# Side-chain swaps in a nanobody against a YcfA family protein

Target, a YcfA family protein from Candidatus Bipolaricaulota: MLSKNLKKRLAKLKRNPKHVRFDQLDALLRAAGFTLRGVHGSHYYYKRGKKLITLVKPHGGRKFCAPQDVKDLVRYLEHEVNSHEEEL

Starting nanobody, numbered sequentially like the target: QVQLVESGGGSVQPGGSLRLSCVVSGYTSSVYGIGWFRQVPGKGLEWVSGIVRRSGSTYYADSVKGRFTISQDNAKNTVYLQMNSLKPEDTAMYYCAAQLRETGTIKIYDYWGKGTQVTVSS

All structures and binding outcomes here are computed predictions, not measurements.

## Step 1: Y109L and D110N

Following Y109L and D110N in CDR3, the target is predicted to be bound worse than by the incumbent, the best design so far, here the starting nanobody. Binder Tyr109 packs against target Leu52 and pairs with its backbone, while binder Asp110 forms a salt bridge with target Lys51 and a hydrogen bond with Tyr76. Asparagine lacks the charge for that bridge, but the variant has no reliable pose to explain the loss. As with every losing step, the swaps are dropped.

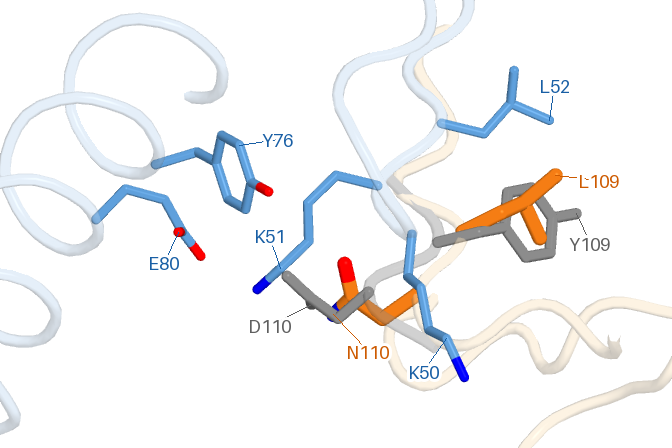
Y109L and D110N by target Lys51, Leu52 and Tyr76, with old side chains gray, new ones orange and target residues blue. Here and below, any dashes link polar atoms that lie close in one sampled model; the text goes by what most predictions agree on, which may be fewer bonds.

## Step 2: Y109L and D110P

If Y109L and D110P are made, the binder is expected to bind worse. Proline removes both a charge and a backbone NH beside the pairing with target Leu52. The pose is uncertain, and the shared Y109L could also be responsible.

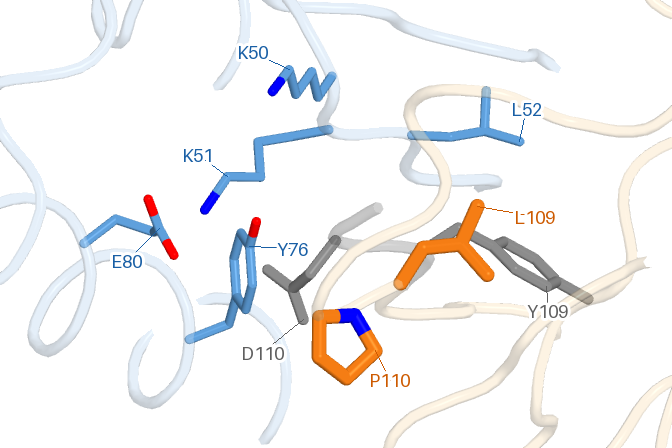
Y109L and D110P near target Lys51, Leu52 and Glu80.

## Step 3: T105W and Y109V

With T105W and Y109V, predicted affinity diminishes. Binder Thr105 hydrogen-bonds to target Asp69. Tryptophan adds bulk there, while valine offers target Leu52 less surface than tyrosine does; no dependable structure separates these effects.

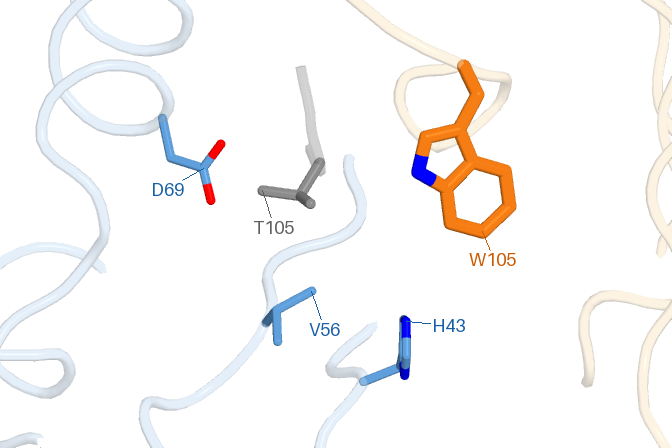
T105W laid onto the earlier design's pose, near target His43, Val56 and Asp69.

## Step 4: R101Y and T103I

Following R101Y and T103I, modelled binding falls below the incumbent's. These CDR3 residues only graze target Tyr76 and Asp72, respectively, and the variant docks unconvincingly, so the contacts leave the loss unexplained.

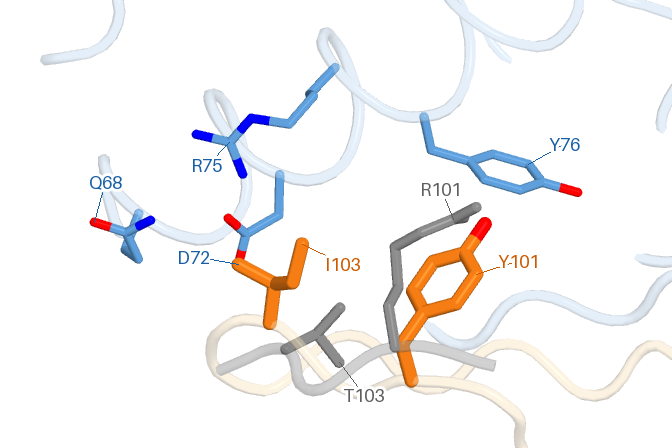
R101Y and T103I near target Asp72, Arg75 and Tyr76.

## Step 5: T105S and I108L

If T105S and I108L are made, weaker binding is predicted. Serine keeps a hydroxyl for target Asp69, and leucine keeps the hydrophobic character with which binder Ile108 meets target Ile53 and Tyr76. The pose nevertheless becomes doubtful, suggesting that shape matters too.

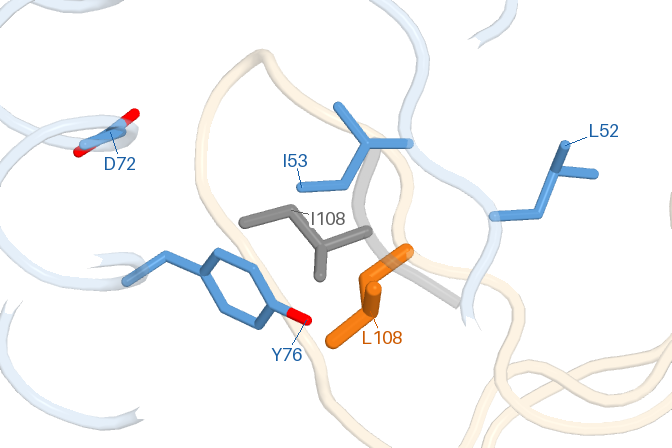
I108L among target Leu52, Ile53, Asp72 and Tyr76.

## Step 6: K107R and Y109F

With K107R and Y109F, predicted affinity stays about the same. Binder Arg107 preserves lysine's backbone hydrogen bonds with target Thr54 and adds packing there. Phe109 maintains the contacts with target Leu52, so the tyrosine hydroxyl appears dispensable. Framework Trp112 gains a hydrogen bond to the backbone of target Lys50, but the incumbent stays.

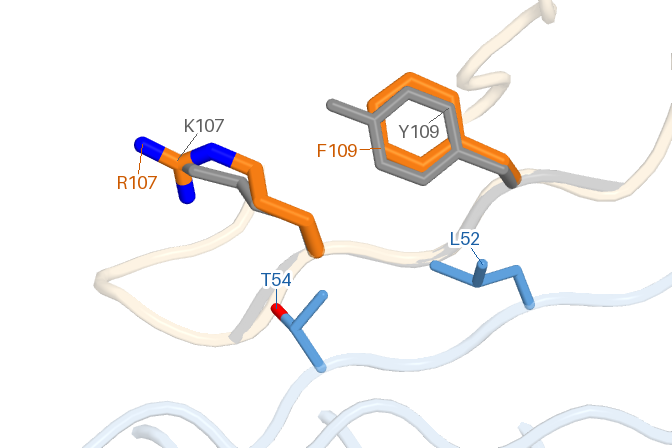
K107R and Y109F beside target Leu52 and Thr54.

## Step 7: T105E and Y111A

Following T105E and Y111A, the target is predicted to be bound better, and this variant becomes the incumbent. Binder Glu105 keeps the backbone hydrogen bond to target Asp69 but exchanges the side-chain bond for a close like charge. Ala111, like the tyrosine before it, merely brushes target Lys50. These contacts do not explain the gain, and neither swap can be credited alone.

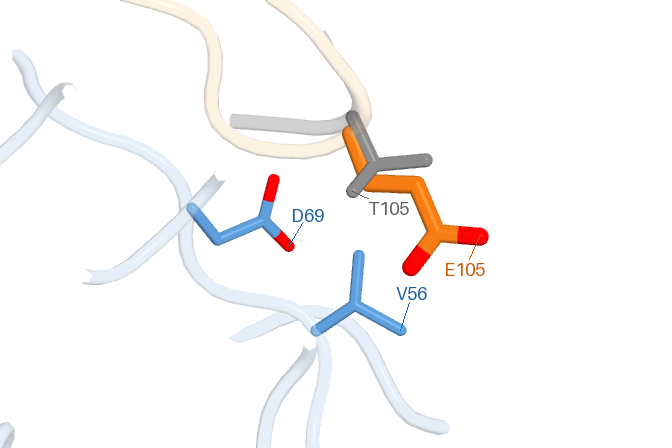
T105E beside target Val56 and Asp69.

## Step 8: I108M

If I108M is made, the binder is expected to bind worse. A flexible chain replaces the branched one resting on target Ile53 and Tyr76, and no trustworthy pose results. Methionine may fit poorly with the rest of the loop as it stands.

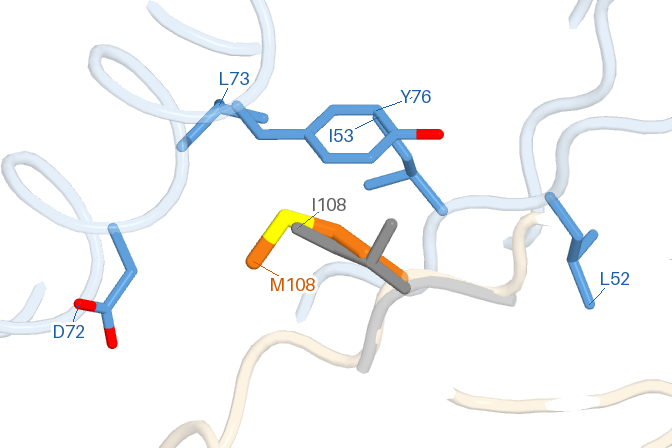
I108M near target Ile53, Asp72, Leu73 and Tyr76.

## Step 9: I106S and D110W

With I106S and D110W, computed affinity diminishes. Serine removes most of the side chain that packs against target Leu55, Asp69 and Leu73, and tryptophan cannot form the salt bridge with target Lys51. Either could matter, as the placement is unresolved.

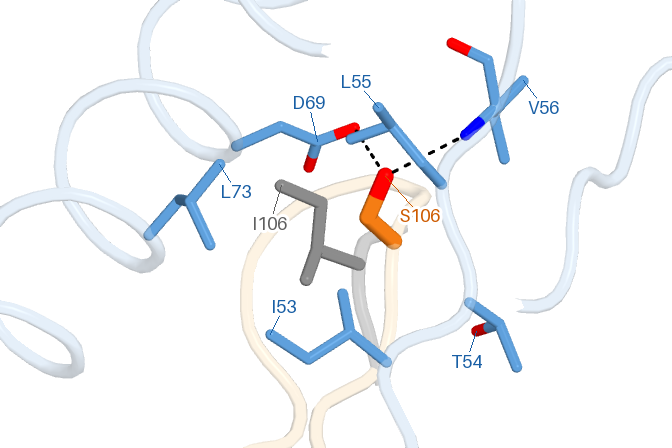
I106S near target Leu55, Asp69 and Leu73.

## Step 10: T103V

Following T103V, predicted binding is far worse than the incumbent's. Binder Thr103 now lies against target Asp72, and valine exchanges its hydroxyl for a methyl. The variant has no credible pose, and this contact alone does not explain so large a loss.

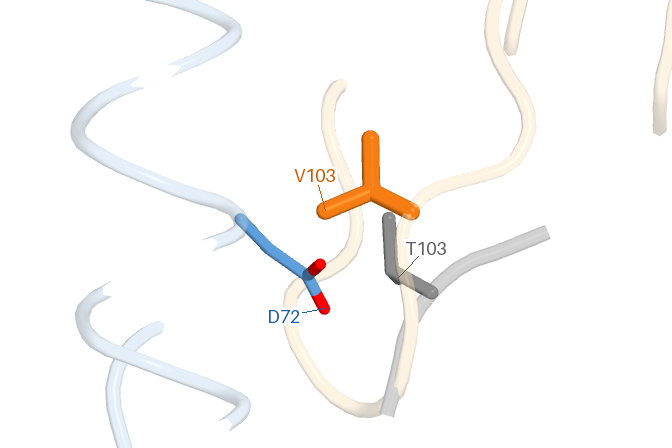
T103V beside target Asp72.

## Step 11: A111K

If A111K is made, the model expects weaker binding. Binder Ala111 sits at the edge of the interface by target Lys50, so a second lysine might be repelled, although the complex is too uncertain to confirm this.

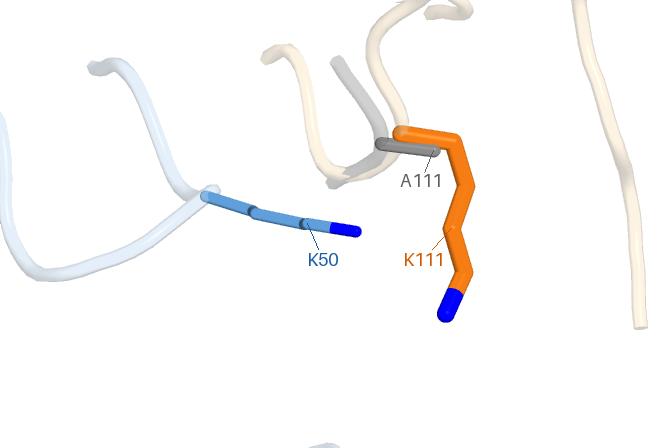
A111K beside target Lys50.

## Step 12: I108N and Y109T

With I108N and Y109T, predicted affinity drops sharply, and no convincing pose remains. Both swaps put small polar groups against hydrophobic target surface, at Ile53 and Tyr76 for the first and Leu52 for the second, which plausibly costs packing.

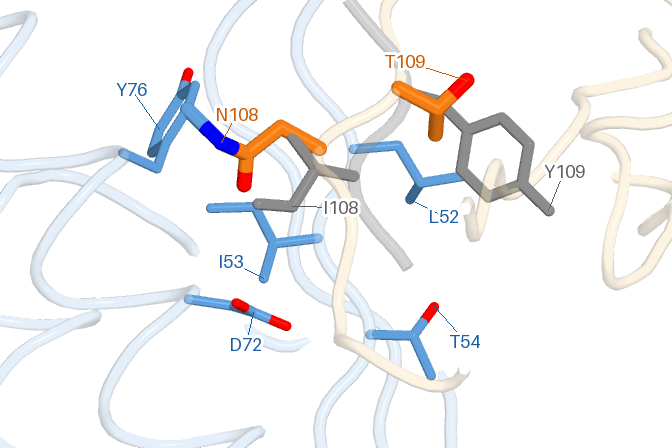
I108N and Y109T near target Leu52, Ile53 and Tyr76.

## Step 13: Y109T

Following Y109T alone, the target is again predicted to be bound far worse, with an unsettled pose. This swap thus suffices for a large loss. Since phenylalanine is tolerated while variants with leucine, valine or threonine all lose ground, an aromatic ring probably suits target Leu52 best.

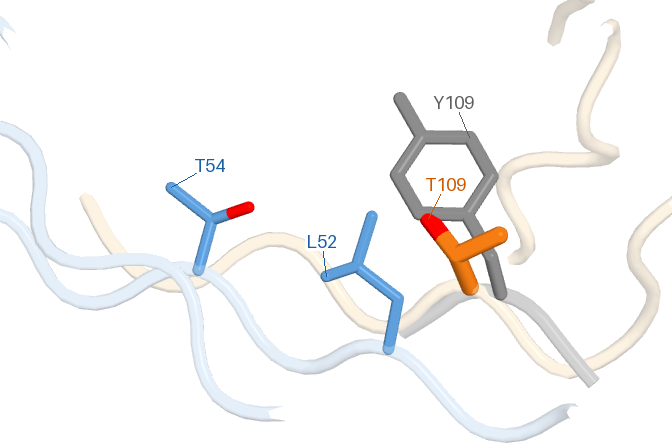
Y109T beside target Leu52 and Thr54.

## Step 14: E105Y and I106V

If E105Y and I106V are made, binding is expected to weaken. Tyrosine removes the like charge by target Asp69 but adds bulk, while valine shortens the reach toward target Leu55 and Leu73. Without reliable docking, neither can be singled out.

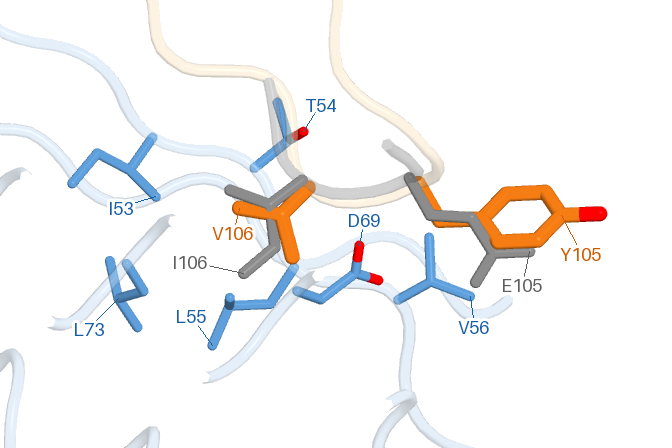
E105Y and I106V near target Leu55, Asp69 and Leu73.

## Step 15: K107Y and D110Y

With K107Y and D110Y, modelled affinity falls steeply. Rings replace both the flexible lysine lying on target Thr54 and the aspartate paired with target Lys51. The pose is indeterminate, but every variant lacking Asp110 fares worse, consistent with a useful salt bridge.

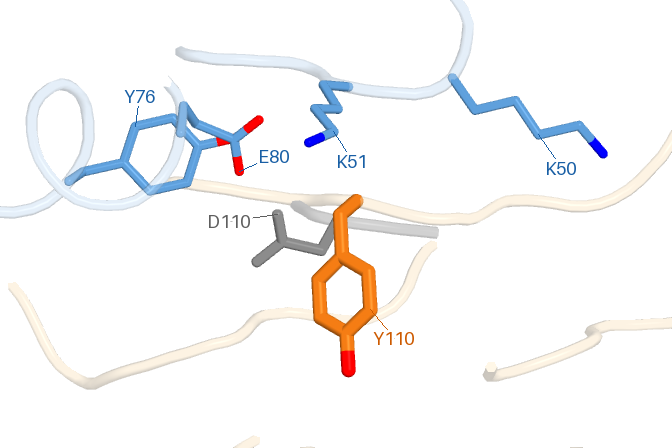
D110Y near target Lys51, Tyr76 and Glu80.

## Step 16: E105T and K107G

Following E105T and K107G, predicted binding is far weaker and the binder's placement unclear. Threonine restores the starting residue by target Asp69. Glycine removes the packing on target Thr54 and may loosen the backbone that pairs with it, though its effect is not isolated.

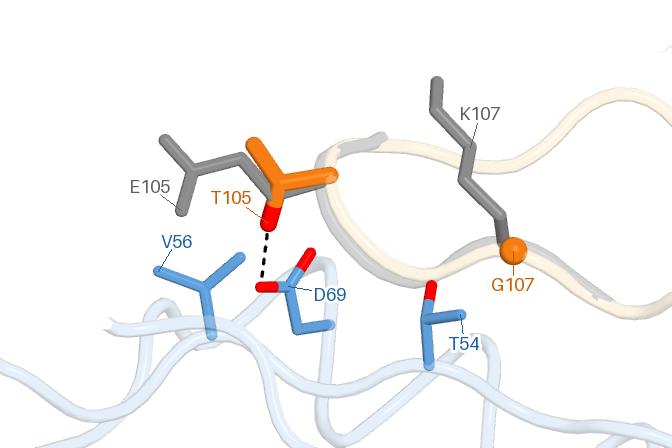
E105T and K107G near target Thr54, Val56 and Asp69.

## Step 17: T103V and I108M

If T103V and I108M are made together, the binder is predicted to bind far better, although each loses alone. Both pass into the new incumbent. Binder Val103 extends its packing from target Asp72 to Arg75 and Tyr76, while Met108 keeps target Ile53 and Tyr76 and adds Asp72 and Leu73.

Elsewhere, binder Arg101 gains a hydrogen bond to the backbone of target Tyr76 and packs against His79, and binder Lys107 forms a salt bridge with target Asp69. Binder Gly104 and Glu105 lose their backbone bonds to target Asp72 and Asp69, and binder Ile106 leaves target Leu55. The loop appears to settle differently against the target helix, in a way that may require both swaps.

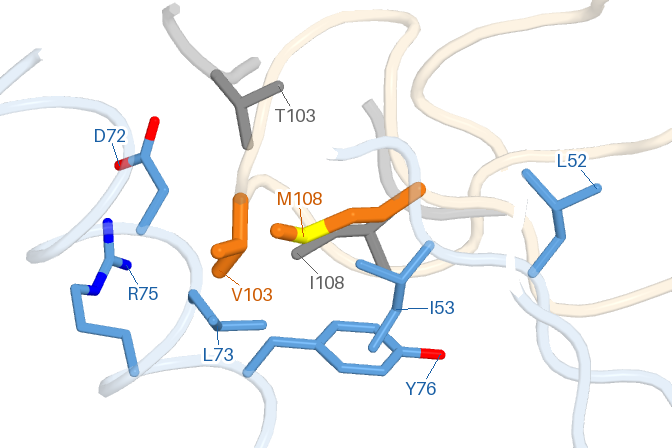
T103V and I108M among target Ile53, Asp72, Leu73, Arg75 and Tyr76.

## Step 18: I106L

With I106L, predicted affinity improves, and the swap joins the incumbent. Neither isoleucine nor leucine here now touches the target consistently, so contacts offer no explanation. Leucine may better suit the loop's own conformation.

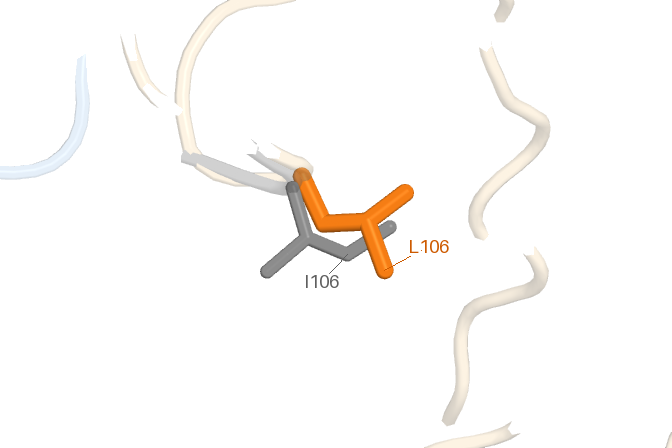
I106L, with no target residue close enough to draw.

## Step 19: G104S

Following G104S, the target is predicted to be bound worse, and the incumbent stays. Binder Ser104 packs against target Asp72 and hydrogen-bonds to it, whereas glycine scarcely reaches it. The added contacts do not account for the loss; the loop may need glycine's backbone freedom.

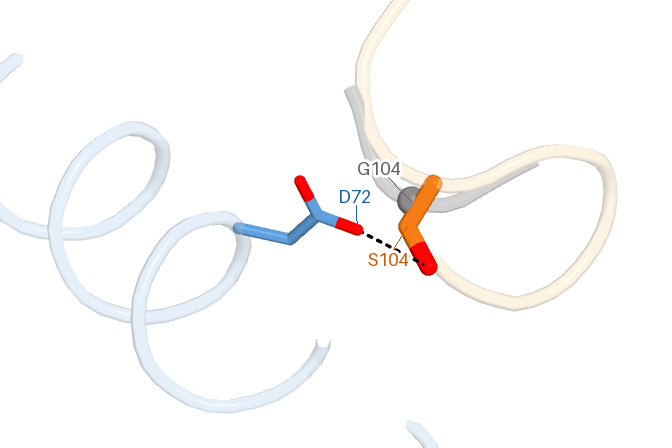
G104S beside target Asp72.

## What the target wants from a binder

The best design, from step 18, carries T103V, T105E, I106L, I108M and Y111A. It has a confidently modelled interface and is predicted to bind far better than the starting nanobody.

Final sequence: QVQLVESGGGSVQPGGSLRLSCVVSGYTSSVYGIGWFRQVPGKGLEWVSGIVRRSGSTYYADSVKGRFTISQDNAKNTVYLQMNSLKPEDTAMYYCAAQLREVGELKMYDAWGKGTQVTVSS

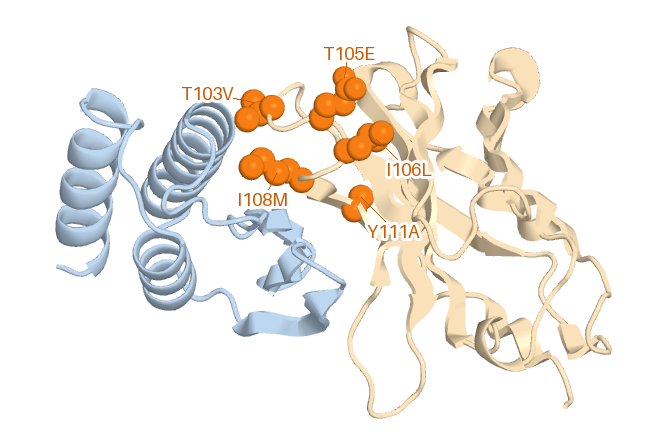
The final complex, with the target pale blue, the binder pale orange and side chains that differ from the start as orange spheres.

The predictions favor a CDR3 that pairs its backbone with target Leu52 and Thr54 while covering the adjacent helix. Binder position 109 suits an aromatic ring and 107 a long, basic side chain, with lysine reaching target Asp69. Val103 and Met108 are favored as a pair, together covering target Ile53, Asp72, Leu73, Arg75 and Tyr76. Binder Asp110 complements target Lys51 despite the nearby Glu80, which forms a salt bridge with binder Arg101; that arginine also hydrogen-bonds to target Tyr76 and His79.

The unvaried framework supplies the rest: Phe37 and Trp47 meet target Tyr45, Leu45 pairs with target Arg37, Glu46 rests on target His40, and Trp112 covers target Lys50 and Leu52.

Away from the main contacts, the predictions prefer Gly104, Leu106 and the combination of Glu105 with Ala111. They argue against threonine at 109, serine at 104, lysine at 111, and introducing Val103 or Met108 without the other. Replacing Asp110 or putting glycine or tyrosine at 107 also looks unfavorable, though that evidence comes only from paired swaps.